The starting design is a nanobody modelled against a STAS domain-containing protein from Succinimonas. It sits on the target's C-terminal region, held mainly by its CDR3 loop. All structures and binding changes here are a computational model's predictions, and none has been observed experimentally.

Target: MDITITENDTHTLMAVSGRIDAITSPDLDAKFNEYHENARKKAAKLPVVLDLSQAEYISSAGLRSVLKMAKTCNAEKNRLLICGIQPLVYEVFRISGFVSILTIVNTREDALAML

Starting nanobody: QVQLQESGGGLVQAGGSLRLSCAASGRGVKIERMGWYRQAPGKERELVATIDKDGSIKYADSVRGRFTIARDNAKNTVYLQMNSLNPEDTAVYYCNAYAKDRLYGIYYAYWGQGTQVTVSS

Modelled complex:
């Protein structure tokens, strides 16, 4: 699993590739927490775009990590947009029943247009 | 599915005004953002204005002060009042909306077919 964080004037892009499972989800948690702590110290409340277009697999542990990210963003009234979810990965989100509380956008381009 | 129906385009003299409207239809539609883009011959499509359901508005610099976007959330309709038109405003104007798909719960972009605006000198 690889994670890339790109910050600019309008948003933070977190791009994730590979598998988000019980082995790798702690790395996702750590990366987001590091970003979030640094952003909080700077008083920078930019929207976060989580791009999952290269994420081929998600487990329940991986989904829990995404939900924690969403909860953290919501608690600080910061937007989290999730985009590019592949069909098989989307089924995990759908079955979990949490689609209604997440902002899921079809593509990165559309997510950026909704900022 | 969301369907967008534009109206109000046409031919107008420089200095004149036009009002575009775009009605969004579709069962159980929650539209987050509506807006207008335009494309002049030989040019890339460009943003003109957007308005969110909470009332947040964005304008392109080229139209700020001349164009006004408004939205009727009850009718899922967006309006673009275009004043002080000049020949450089000549383009096909496209209505755009971002809405959550009822079946999948995913936001998608939707586009109208466009309406021609022609500003003669």
């Amino acid at each position: 699993m690889d994670i890339t964080i790109t910050e600019n004037d309008t948003h933070t892009l977190m791009a994730v590739s590979g598998r988000i499972d019980a082995i790798t989800s702690p790395d996702l948690d750590a990366k987001f927490n590091e970003y979030h702590e640094n952003a909080r110290k700077k008083a920078a409340k930019l929207p976060v775009v989580l791009d999952l277009s290269q994420a081929e697999y998600i487990s329940s542990a991986g989904l829990r990590s995404v939900l924690k990210m969403a909860k953290t963003c919501n608690a600080e009234k910061n937007r989290l947009l999730i985009c590019g979810i592949q069909p098989l990965v989307y089924e995990v989100f759908r079955i979990s029943g949490f689609v209604s509380i997440l902002t899921i956008v079809n593509t990165r381009e559309d997510a950026l247009a909704m900022l | 599915q969301v369907q967008l129906q534009e109206s109000g385009g046409g031919l107008v003299q420089a200095g004149g005004s036009l009002r575009l409207s775009c009605a969004a239809s579709g069962r159980g539609v929650k539209i987050e953002r509506m807006g207008w883009y335009r494309q002049a011959p030989g040019k890339e499509r460009e943003l003109v204005a957007t308005i969110d359901k909470d009332g947040s508005i964005k304008y392109a610099d080229s139209v700020r002060g001349r164009f006004t976007i408004a939205r009727d959330n009850a009718k899922n309709t967006v309006y673009l009042q275009m004043n002080s038109l000049n020949p450089e405003d000549t383009a096909v104007y496209y209505c755009n909306a971002y809405a959550k798909d009822r079946l999948y719960g995913i936001y998608y972009a939707y586009w109208g077919q466009g309406t021609q605006v022609t500003v003669s000198s």

Residues are numbered sequentially along each chain, not by an antibody scheme. In CDR3, the binder's Tyr107 pairs its backbone with the target's strand residue Ile104 and the loop residue Asn106. Beside it, Ile106 lies against Tyr90 and that strand, Tyr104 also meets Tyr90, and Tyr108 rests on Asn106. The binder's Tyr98 covers the target's helical Asp110, Ala113 and Met114, while Glu32 and Arg33 of CDR1 reach the end of that helix. Each variant is compared with the working design, the best so far. Mutations are always in the binder.

Problem: Tyr104 packs against the target's Tyr90 and hydrogen-bonds to it through the backbone, while Ala109 only grazes Asp110. What does Y104T/A109R do?

Solution: The modelled interaction gets stronger, and this variant becomes the working design. Thr104 keeps the backbone bond, and Arg109 forms a salt bridge with Asp110. The binder's Tyr98 gains hydrogen bonds to the helix backbone, while Arg33 loses those to Ala113 and Leu115. Charge pairing plausibly helps, though the two mutations are not separated.

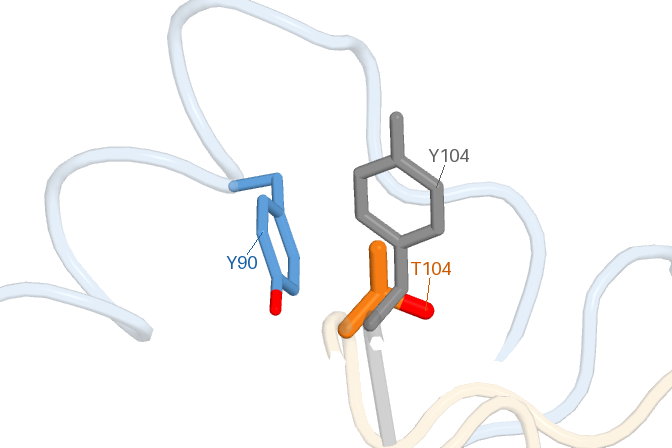
Y104T beside the target's Tyr90, with the old side chain gray, the new one orange and target residues blue. Here and below, any dashes link polar atoms that lie close in one sampled model; a bond that most other predictions lack is treated as absent in the text.

Problem: Arg33 bonds to the backbone of the target's Met114, near the like-charged Arg79. Tyr98 packs on and bonds to the helix, and Tyr108 lies on Asn106. How does R33F/Y98H/Y108G fare?

Solution: It is computed to be highly unfavorable. The model cannot place the binder reliably, so new contacts are unknown. Altering three interface side chains may remove too much support at once.

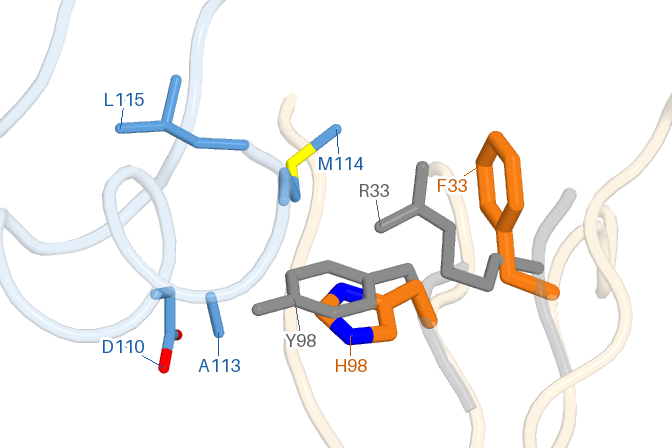
Y98H and R33F with the target's Asp110, Ala113, Met114 and Leu115.

Problem: Tyr98 covers the target's helix, Gly105 skims Tyr90, Val99 and Ile104, and Tyr107 packs on Thr103, Val105 and Met114. What follows from Y98R/G105N/Y107L?

Solution: A large loss of affinity is expected, and no dependable pose emerges. Charged arginine may suit the nonpolar Ala113 and Met114 poorly, but any of the mutations could be responsible.

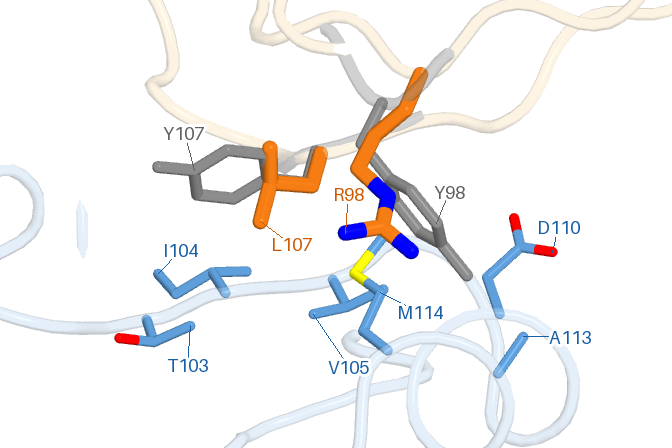
Y107L and Y98R with the target's Thr103, Ile104, Val105, Asp110, Ala113 and Met114.

Problem: Arg109 lies against the target's Asp110 and pairs with its charge. What happens with R109G?

Solution: This mutation is predicted to destabilize the complex. Gly109 offers Asp110 only a backbone hydrogen bond, and the binder's Tyr98 loses its bonds to the helix. Arginine's charge and reach probably both matter here.

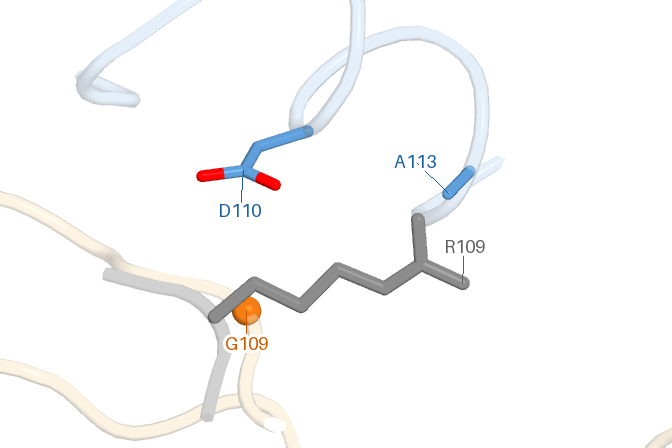
R109G with the target's Asp110 and Ala113.

Problem: Arg33 sits close to the target's positive Arg79 while bonding to Met114, and Leu103 in CDR3 brushes Tyr90. What is the effect of R33Y/L103S?

Solution: The modelled interaction gets much weaker. Tyr33 hydrogen-bonds to Arg79, keeps the Met114 bond and packs there, while Ser103 still brushes Tyr90. The binder's Tyr98 loses its helix bonds, but the contacts do not explain so large a drop.

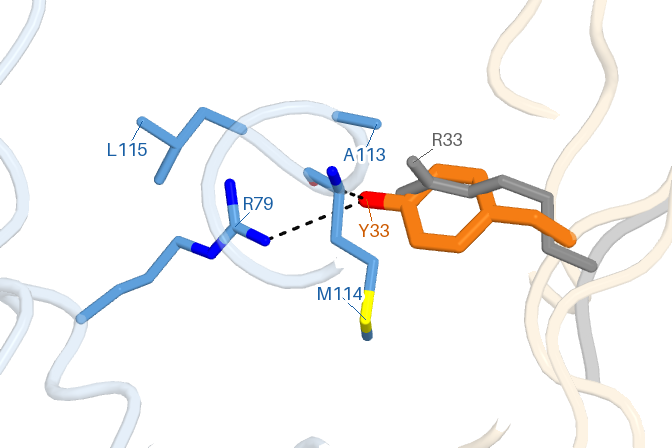
R33Y with the target's Arg79, Ala113, Met114 and Leu115.

Problem: Lys53 in CDR2 has no lasting target contact, whereas Tyr107 pairs with the target's strand and touches Thr103, Val105 and Met114. Where does K53R/Y107V lead?

Solution: Predicted affinity is about unchanged, and the working design stays. Arg53 remains out of contact. Val107 preserves the backbone pairing and packs on Ile104, Val105 and Met114, although the binder's Ile106 leaves Ile104. The aromatic ring appears dispensable.

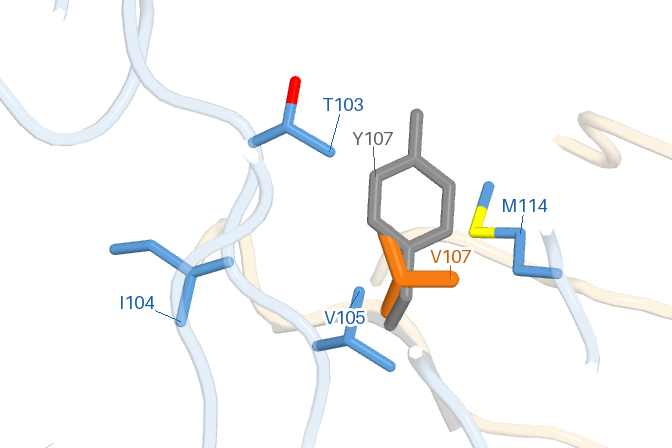
Y107V with the target's Thr103, Ile104, Val105 and Met114.

Problem: Arg33 bonds to the target's Met114 backbone, and Gly105 passes lightly over Tyr90, Val99 and Ile104. What comes of R33H/G105R?

Solution: The pair is expected to reduce affinity. His33 keeps the bond and packs on Met114, Arg105 reaches Val99 and Ser100, and the binder's Tyr98 loses its helix bonds. Removing the like charge near Arg79 again brings no net gain, though the second mutation clouds the cause.

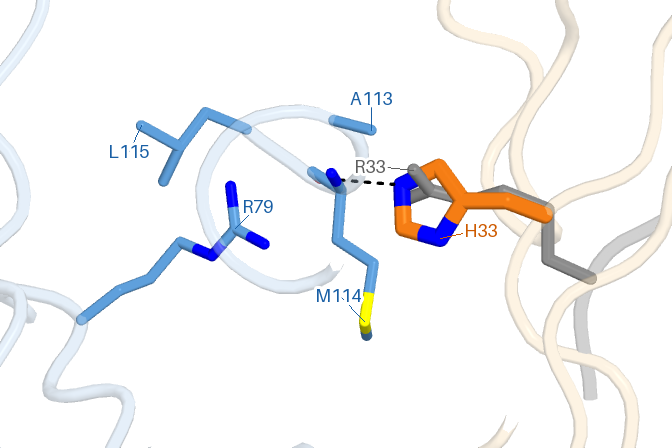
R33H with the target's Arg79, Ala113, Met114 and Leu115.

Problem: Tyr108 rests on the target's Asn106, and Arg109 makes the salt bridge to Asp110. What does Y108S/R109H do?

Solution: The variant is predicted to destabilize the complex severely, and its placement is uncertain. Serine is small and histidine mostly uncharged, so packing and charge pairing may be lost together.

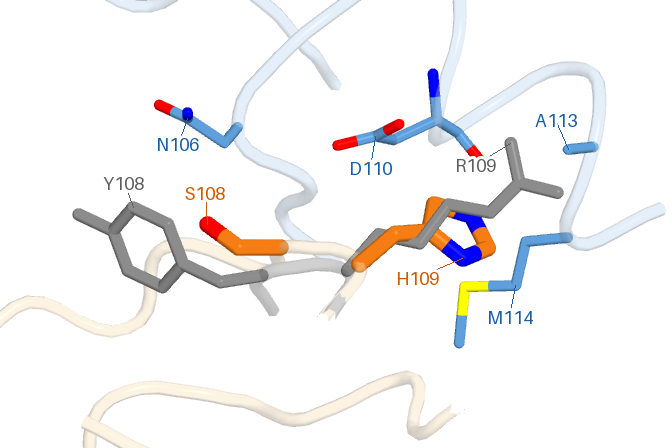
R109H and Y108S, overlaid on the earlier design's pose, with the target's Asn106, Asp110, Ala113 and Met114.

Problem: Gly105 lies near the target's Val99, Tyr107 along its strand, and Tyr108 on Asn106. How does G105S/Y107W/Y108H compare?

Solution: The combination is computed to be unfavorable. Ser105 packs on Val99, Trp107 keeps the strand pairing and meets Ile104, Val105 and Met114, and His108 stays on Asn106. The binder's Arg33 even regains its bond to Ala113, so the contacts give no clear reason.

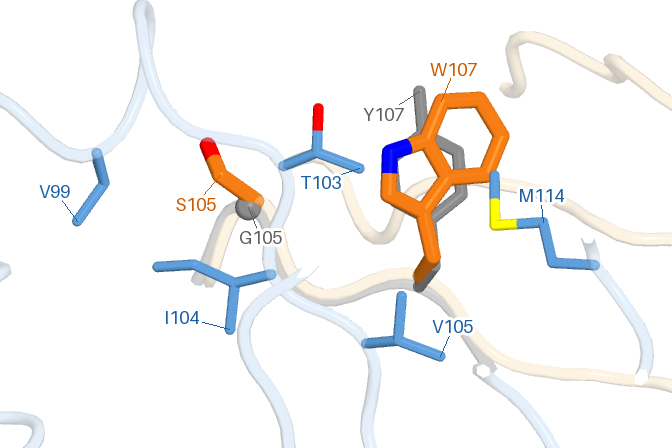
Y107W and G105S with the target's Val99, Thr103, Ile104, Val105 and Met114.

Problem: Tyr108 lays its ring against the target's Asn106. What happens with Y108S alone?

Solution: The modelled interaction gets weaker. Ser108 hardly reaches Asn106 or Asp110, and the binder's Ile106 slips off Ile104. Arg109 adds a backbone bond to Asp110 and packing on Ala113, but these apparently cannot replace tyrosine's broad surface.

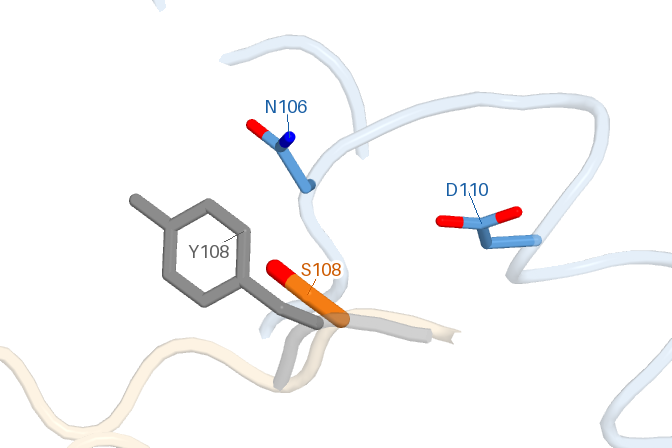
Y108S with the target's Asn106 and Asp110.

Problem: Tyr107 pairs with the backbone of the target's Ile104 and Asn106 and packs on Thr103, Val105 and Met114. What is the effect of Y107I?

Solution: It is expected to enhance affinity and joins the working design. Ile107 retains the pairing and the contacts with Val105 and Met114, while the binder's Ile106 leaves Ile104. Beta-branched residues favor strand geometry, and isoleucine may fill this nonpolar spot better than the smaller valine.

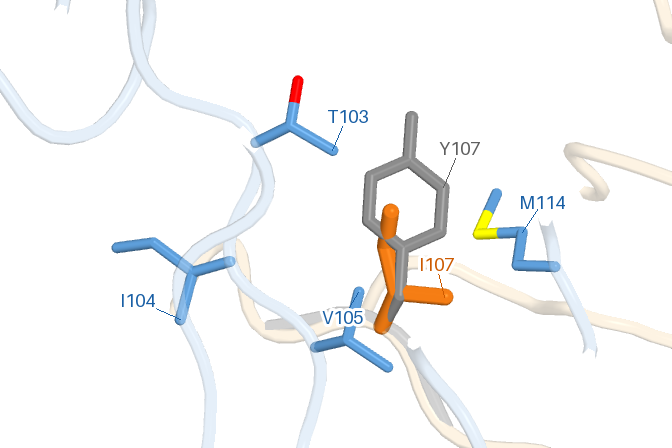
Y107I with the target's Thr103, Ile104, Val105 and Met114.

Problem: Tyr98 packs on the target's helix and bonds to the backbone of Asp110 and Met114, while Arg109 pairs with Asp110. What follows from Y98W/R109K?

Solution: The model predicts that these mutations destabilize the complex. Trp98 packs on the same residues without the hydrogen bonds, and Lys109 keeps the salt bridge. Tryptophan may be too bulky, or lysine a poorer partner than arginine.

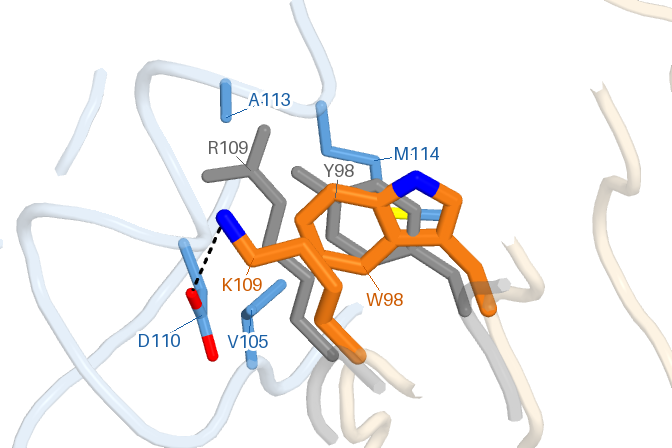
Y98W and R109K with the target's Val105, Asp110, Ala113 and Met114.

Problem: Arg109 provides both packing and a counter-charge for the target's Asp110. How does R109Y fare?

Solution: This mutation is computed to be very unfavorable, with no trustworthy pose. Tyrosine cannot form the salt bridge, and since glycine costs less, the rigid ring probably also fits badly.

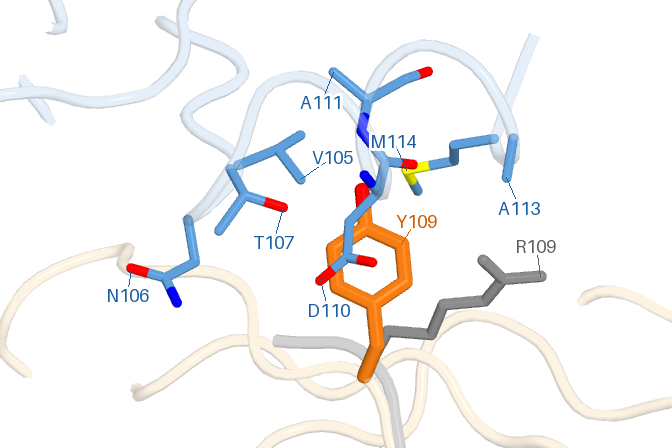
R109Y, overlaid on the earlier design's pose, with the target's Val105, Asn106, Thr107, Asp110, Ala111, Ala113 and Met114.

Problem: The binder's Ile106 packs against the target's Tyr90 and Asn106. What does I106E do?

Solution: It is expected to reduce affinity. Glu106 touches the same residues and adds a hydrogen bond to Asn106 and, through its backbone, to Tyr90. These likely fail to repay the cost of partly burying a charge.

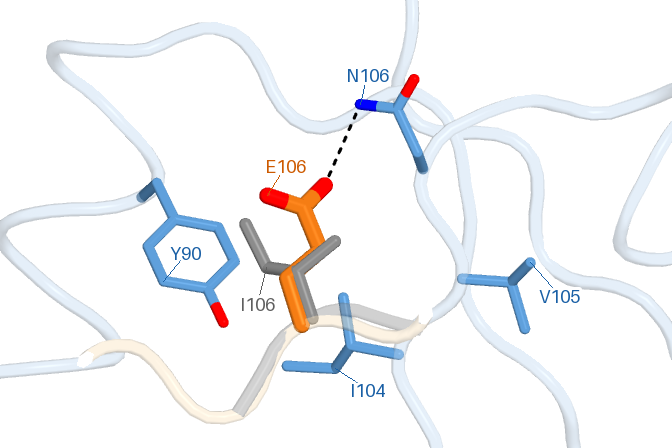
I106E with the target's Tyr90, Ile104, Val105 and Asn106.

Problem: Ile31 in CDR1 and Lys100 in CDR3 have no persistent target contact, while Tyr98 packs on and bonds to the helix. What comes of I31M/Y98F/K100L?

Solution: The variant is predicted to stabilize the complex, and all three mutations enter the working design. Phe98 keeps the packing on Asp110, Ala113 and Met114 without the hydrogen bonds, and the binder's Arg33 regains its bond to Ala113. The ring thus seems to matter more than the hydroxyl. Met31 and Leu100 stay off the target but could act indirectly, so the credit cannot be assigned.

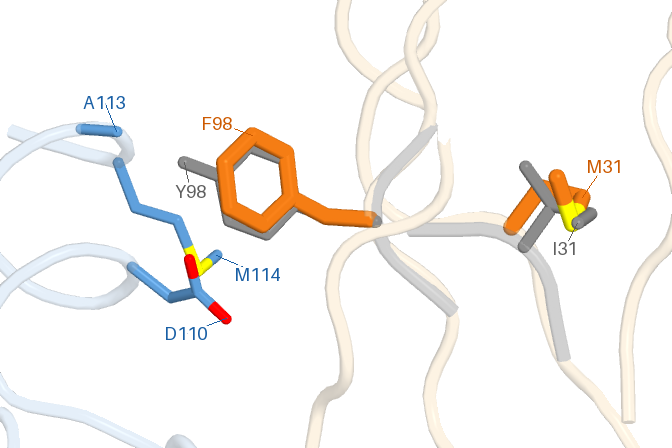
Y98F and I31M with the target's Asp110, Ala113 and Met114.

Problem: Asp52 in CDR2 and Leu103 now make no regular target contact, and Gly105 skims Val99 and Ile104. Where does D52E/L103V/G105Q lead?

Solution: The modelled interaction stays about the same, so none is kept. Glu52 remains away from the target, Val103 grazes Tyr90, and Gln105 packs on Val99 and Ser100. The binder's Arg109 gains a salt bridge to the target's Glu109. These additions may be too peripheral to help.

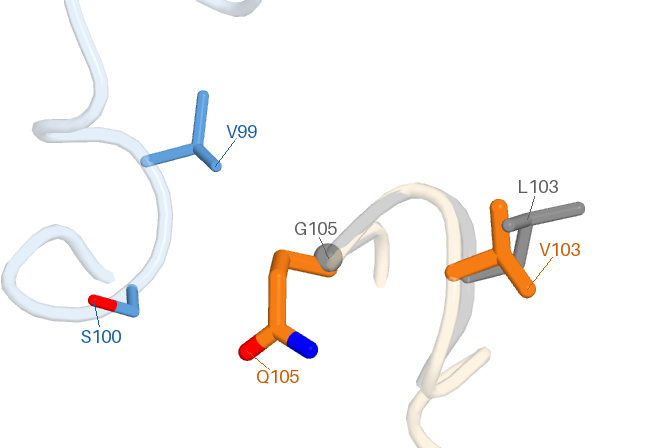
G105Q and L103V with the target's Val99 and Ser100.

Problem: Ser56 in CDR2 is out of steady contact, and Gly105 lightly meets the target's Val99 and Ile104. How does S56D/G105Q compare?

Solution: The pair is computed to be roughly neutral and is not adopted. Asp56 finds no partner, Gln105 again packs on Val99 and Ser100, and the salt bridge to the target's Glu109 reappears. Glutamine seems tolerated here without being useful.

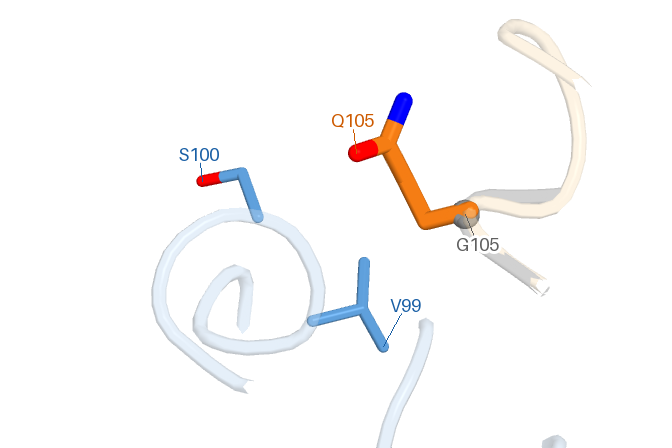
G105Q with the target's Val99 and Ser100.

The best design overall carries I31M/Y98F/K100L/Y104T/Y107I/A109R. It is predicted to bind much more strongly than the start, and its interface is modelled with confidence.

Final nanobody: QVQLQESGGGLVQAGGSLRLSCAASGRGVKMERMGWYRQAPGKERELVATIDKDGSIKYADSVRGRFTIARDNAKNTVYLQMNSLNPEDTAVYYCNAFALDRLTGIIYRYWGQGTQVTVSS

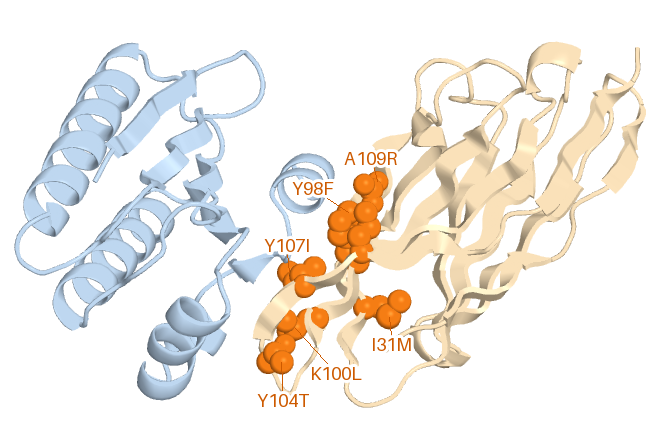
The whole final complex, with the target pale blue, the binder pale orange and side chains that differ from the start as orange spheres.

The predictions favor a CDR3 that pairs its backbone with the target's Ile104 and Asn106, with isoleucine at binder position 107 against Val105 and Met114. They favor nonpolar Ile106 and a broad Tyr108 on either side, and a phenylalanine-sized ring at 98 over the helix. Position 109 does best with arginine against Asp110, although the final model shows packing there without the earlier salt bridge. Thr104 suffices for the backbone bond to Tyr90, and Arg33 is worth keeping at the helix end despite the target's nearby Arg79.

The predictions disfavor glutamate at binder position 106, serine at 108, and glycine or tyrosine at 109. Variants with histidine, arginine or tryptophan at 98, or a ring at 33, also fare worse, though always alongside other mutations. Enlarging Gly105 or altering CDR2 brings no computed gain, and extra contacts alone are a poor guide to improvement.